Mutating a minibinder against a Leuconostoc bacteriocin immunity protein

Target, the bacteriocin immunity protein from Leuconostoc: MFKNNDQKFLMSFVSNHANLTDAEKNIISKTLNQLNDQHVSQYREMGLLTHSLQILSLNCKLSTDGLLLLKKLHQKDWFVGILYNLRFLR

Starting binder: SSAFKRAEREVKAYLIKYGLKILKEGPKDKKVQLKYINKFADKIEPVLENIMSKAEAKDIATKIKTNPEAQELVLVQALYLGKLALQ

All structures here are computed, so every effect on binding is a prediction rather than a measurement.

Round 1. Problem: The binder's A70, in helix 4, grazes target L86 and L89. Would A to E at position 70 outcompete the reference, meaning the best design so far? Solution: No, it is predicted to lose. E70 rests against target L86, but binder K63 loses its hydrogen bond to that residue's backbone, and binder E69 leaves target L89. A carboxylate probably suits this nonpolar patch poorly.

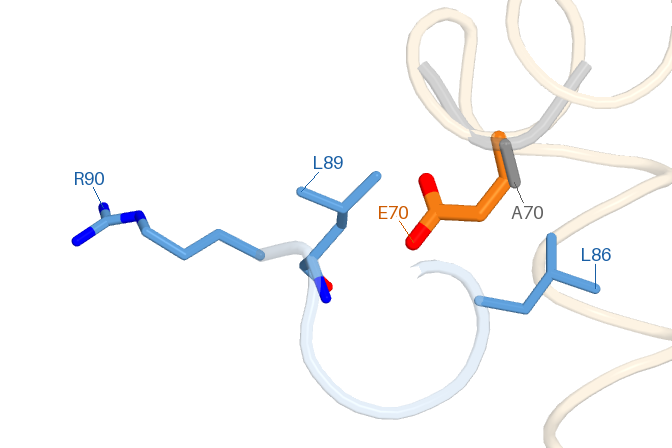
A to E at position 70, with the old side chain gray, the new one orange, and target L86, L89 and R90 blue. These views use one predicted model apiece and draw its polar contacts as dashes; the discussion ignores those that don't recur across predictions.

Round 2. Problem: Binder V76, in helix 4, nestles among target H51, Q54, I55 and L58. V to K at position 76: keep or toss? Solution: Toss; predicted binding worsens greatly. The variant cannot be placed reliably on the target, so its contacts are unknown. A long, charged side chain may not fit where the compact valine sits.

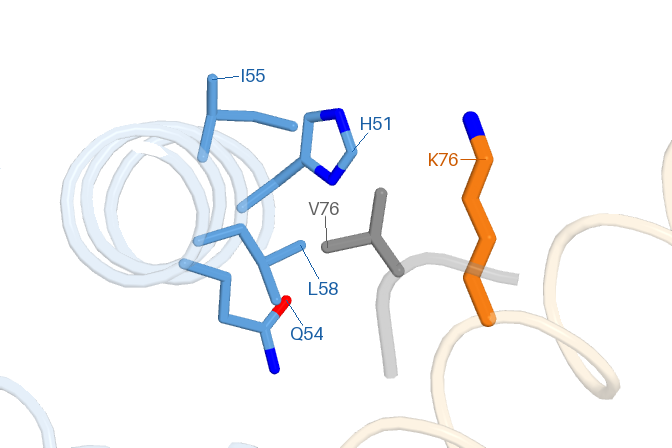
V to K at position 76, with target H51, Q54, I55 and L58.

Round 3. Problem: Binder D59, in helix 3, only brushes target R87. Does D to Q at position 59 favor binding or disfavor it? Solution: Neither, the prediction suggests, and the reference stands. Glutamine makes the same marginal contact, so the charge here seems to matter little.

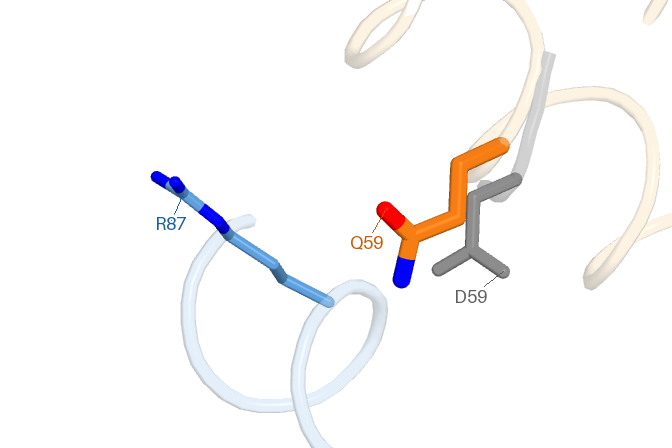
D to Q at position 59, with target R87.

Round 4. Problem: Binder E56, in helix 3, forms a salt bridge with target R87. What affinity change is expected from E to Y at position 56? Solution: None to speak of, so E56 stays. Tyrosine lies against target R87, binder E72 hydrogen-bonds to target H51, and binder L73 shifts from target H51 to I82. These contacts may offset the lost charge pair.

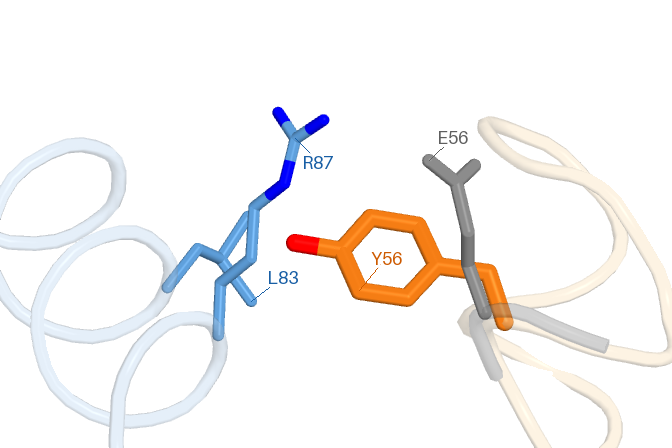
E to Y at position 56, with target L83 and R87.

Round 5. Problem: Binder L79, in helix 4, leans on target L58. Does L to D at position 79 undermine what the reference does well? Solution: Yes, predicted binding falls sharply. Aspartate still meets target L58, probably at the cost of stripping water from its charge. Although binder L73 gains target I82, the hydrogen bond to target W78 and some packing against target H51 and S57 disappear.

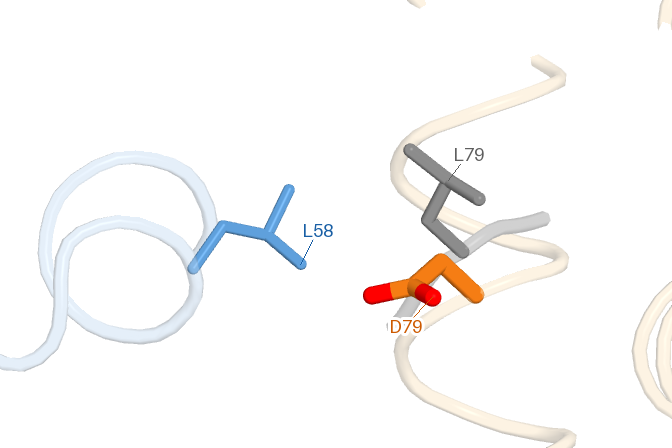
L to D at position 79, with target L58.

Round 6. Problem: Binder K83, in helix 4, also touches target L58. Rank K to R at position 83 against the reference: which is predicted to bind more strongly? Solution: Neither; they look equivalent, and K83 stays. Arginine adds hydrogen bonds to the backbone of target S57 and L58, but binder Y80 loses touch with S57, perhaps cancelling the gain.

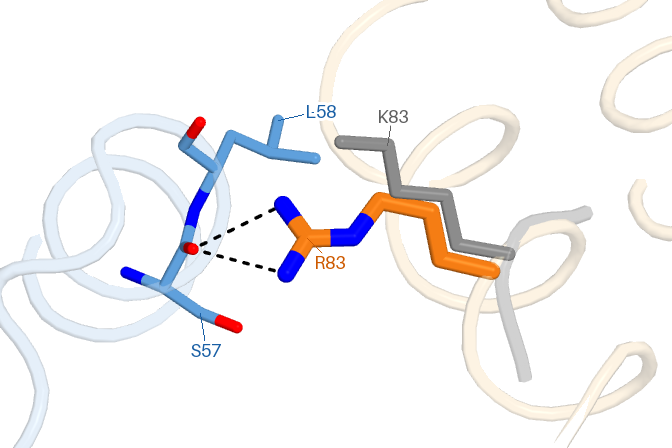
K to R at position 83, with target S57 and L58.

Round 7. Problem: Binder Q77, in helix 4, hydrogen-bonds to target Q54 and H74 and contacts I82. Would Q to K at position 77 outcompete the reference? Solution: Yes, it is predicted to, and it becomes the reference. Lysine keeps target Q54 and I82, drops the H74 bond in this model, and reaches W78. Laying a long, positively charged side chain against that aromatic ring may explain the gain.

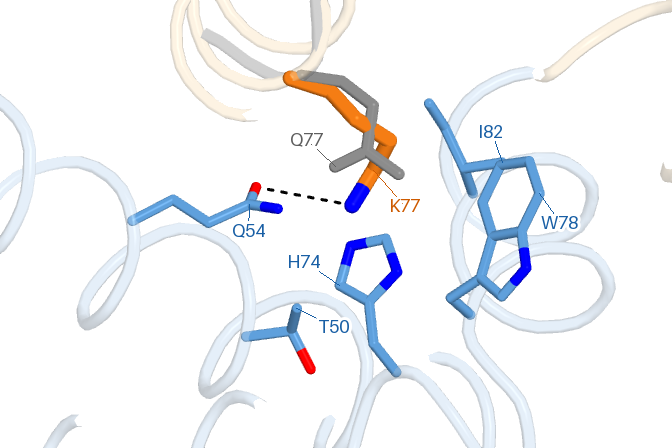
Q to K at position 77, with target T50, Q54, H74, W78 and I82.

Round 8. Problem: Binder E8, in helix 1, hydrogen-bonds to target W78 and lies against both it and F79. E to F at position 8: keep or toss? Solution: Either, as predicted binding is about the same; E8 stays. Phenylalanine trades target W78 for V80 while retaining F79. Neighboring binder residues lose contacts with target F79 and L83, while helix 4 gains some with target H51 and H74, apparently an even exchange.

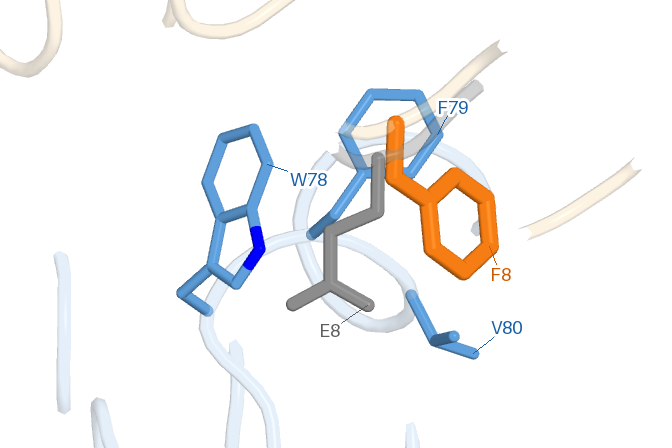
E to F at position 8, with target W78, F79 and V80.

Round 9. Problem: Binder F4, in helix 1, covers target F79, V80 and L83. Does F to Y at position 4 favor binding or disfavor it? Solution: Neither, by prediction, so F4 remains. Tyrosine keeps target F79 and hydrogen-bonds to the V80 backbone, which may compensate for its reduced nonpolar contact.

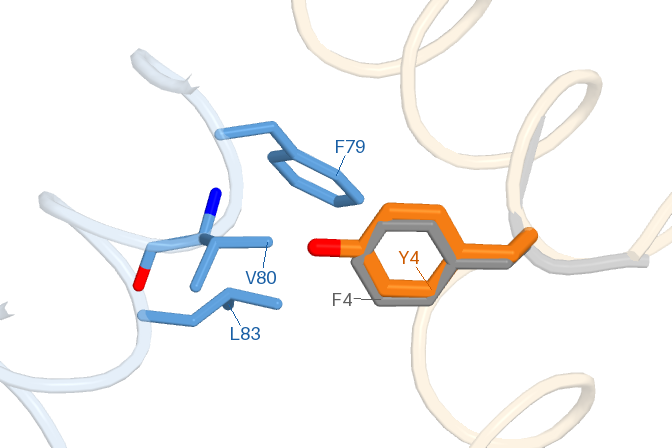
F to Y at position 4, with target F79, V80 and L83.

Round 10. Problem: Binder M52, in a loop, rests on target L83. What affinity change is expected from M to W at position 52? Solution: A decrease. Tryptophan keeps target L83, and both it and binder I60 reach target R87. However, binder A7 loses target F79 and binder E8 loses target W78, suggesting that the bulky ring displaces helix 1.

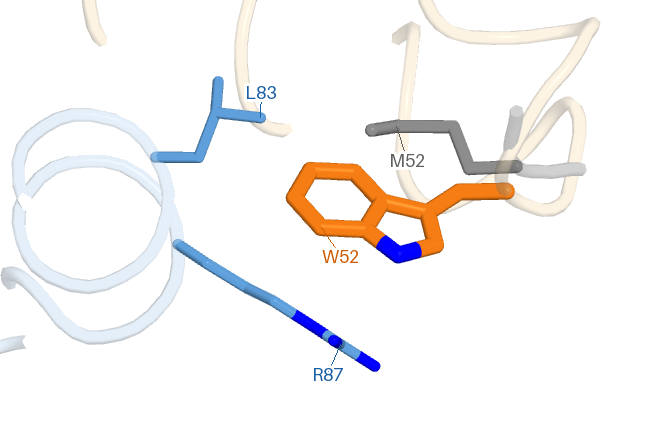
M to W at position 52, with target L83 and R87.

Round 11. Problem: The reference still has M52 against target L83. Does M to H at position 52 undermine it? Solution: No, predicted binding keeps pace, though M52 is retained. Histidine hardly reaches target L83, while binder E72 bonds to target H51 and binder Y80 meets target H74. Close packing from this loop position seems dispensable.

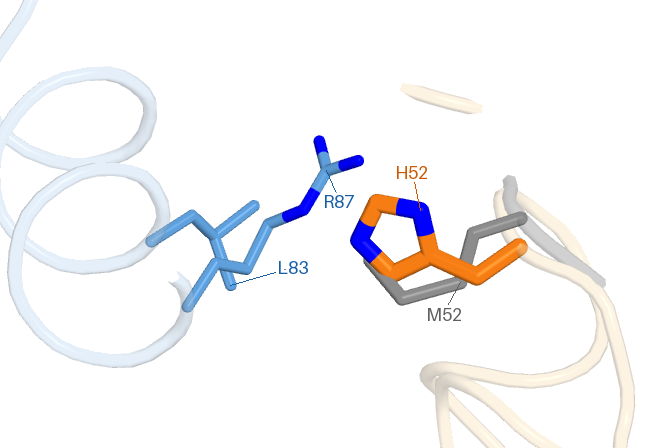
M to H at position 52, with target L83 and R87.

Round 12. Problem: Binder Y80, in helix 4, sits against target Q54, S57 and L70. Which should bind more strongly, Y to R at position 80 or the reference? Solution: The reference, by a wide predicted margin. Arginine keeps target Q54 and L70 but loses S57. A flexible, charged chain probably fills this site less well than an aromatic ring.

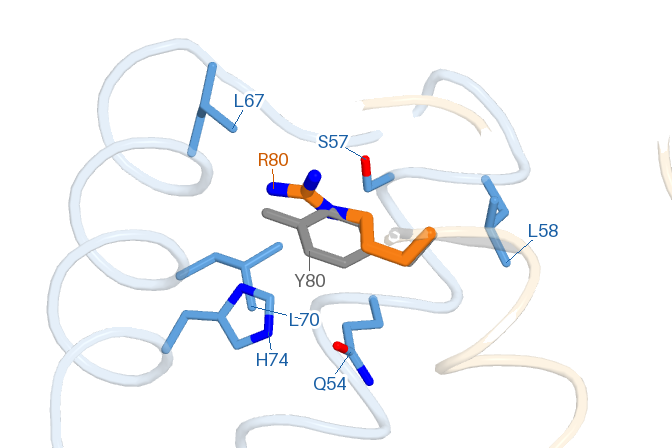
Y to R at position 80, with target Q54, S57, L58, L67, L70 and H74.

Round 13. Problem: Binder L73, in helix 4, presses on target H51. Would L to S at position 73 outcompete the reference? Solution: No, it is expected to lose. Serine only skims target H51 and I82, likely leaving a gap that added contacts with target R87 and H74 elsewhere cannot repay.

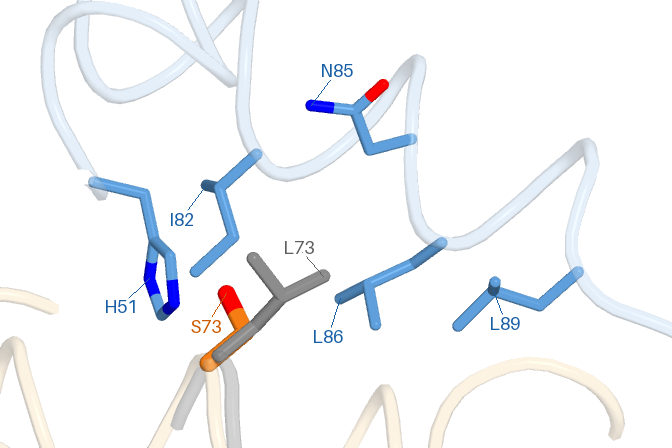
L to S at position 73, with target H51, I82, N85, L86 and L89.

Round 14. Problem: Binder E8 still touches target W78 and F79, hydrogen-bonding to the former. E to D at position 8: keep or toss? Solution: Toss; computed binding is far worse. Aspartate makes the same contacts, so they do not explain the result. Since phenylalanine is tolerated here, one possibility is aspartate's poorer ability to support a helix.

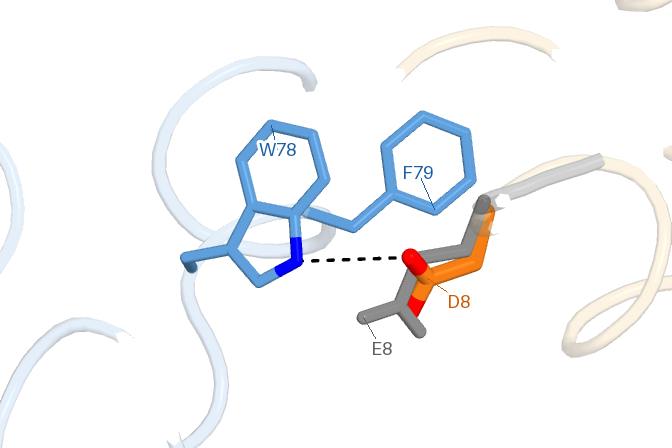
E to D at position 8, with target W78 and F79.

Round 15. Problem: Binder L15, in helix 1, contacts target W78. Does L to F at position 15 favor binding or disfavor it? Solution: It favors predicted binding, and F15 joins K77 in the reference. The ring spans target W78 and I82, plausibly burying more of this hydrophobic surface.

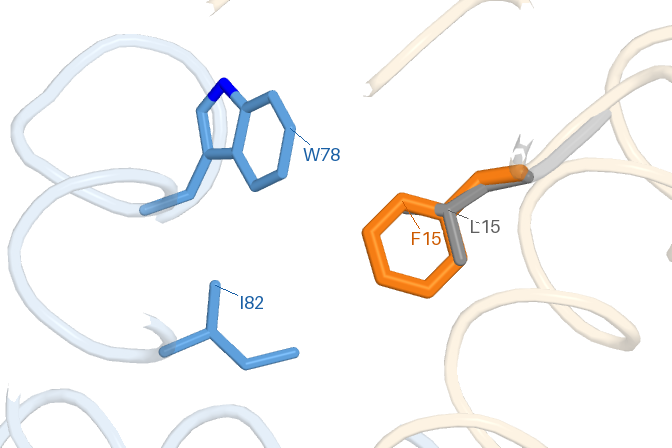
L to F at position 15, with target W78 and I82.

Round 16. Problem: Binder E69, in helix 4, lies against target L89. What affinity change is expected from E to R at position 69? Solution: An increase, and the mutation is kept. Arginine touches the same residue, so contacts alone give no explanation. Reversing the charge might suit the target's nearby C-terminal carboxylate, but that is conjecture.

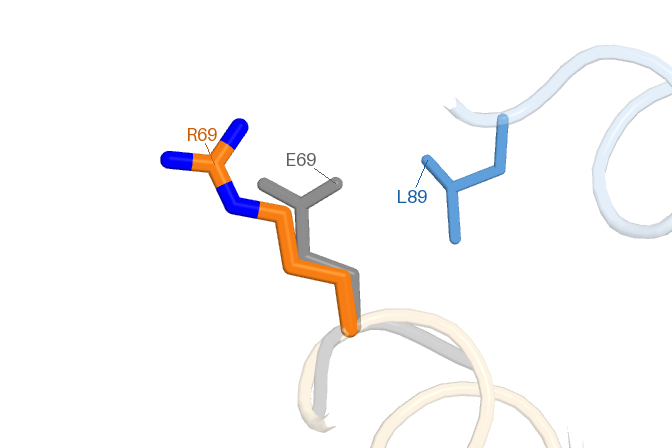
E to R at position 69, with target L89.

The best design overall carries Q to K at position 77, L to F at position 15 and E to R at position 69. It is predicted to bind far better than the start, with a confidently modelled interface.

Final binder: SSAFKRAEREVKAYFIKYGLKILKEGPKDKKVQLKYINKFADKIEPVLENIMSKAEAKDIATKIKTNPRAQELVLVKALYLGKLALQ

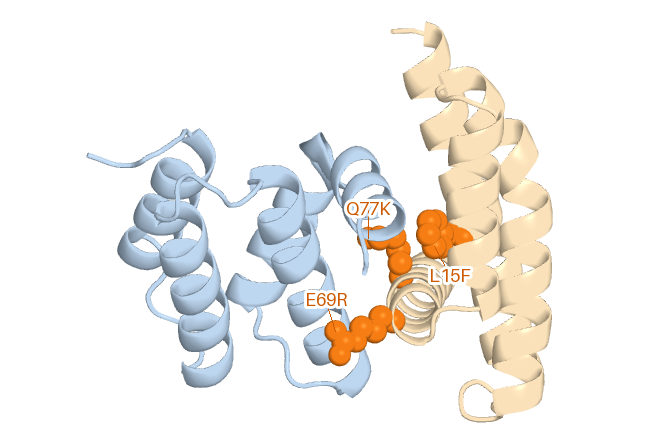
The final complex, with the target pale blue, the binder pale orange and the mutated side chains as orange spheres.

The predictions favor a binder that covers target W78, F79 and I82 with aromatic or long side chains, notably F15 and K77, supported by a ring at binder position 4. Along helix 4, they favor nonpolar L73, V76 and L79 and aromatic Y80 against the target surface around H51, Q54, I55, L58 and L70. Near the target's tail, they prefer arginine to glutamate at binder position 69, and alanine to glutamate at 70.

Binder positions 56, 59 and 83 tolerate the mutations tried without benefit, even when hydrogen bonds are added. The predictions argue most strongly against the charged replacements tried at binder positions 76, 79 and 80 and against aspartate at 8, and also disfavor serine at 73 and tryptophan at 52.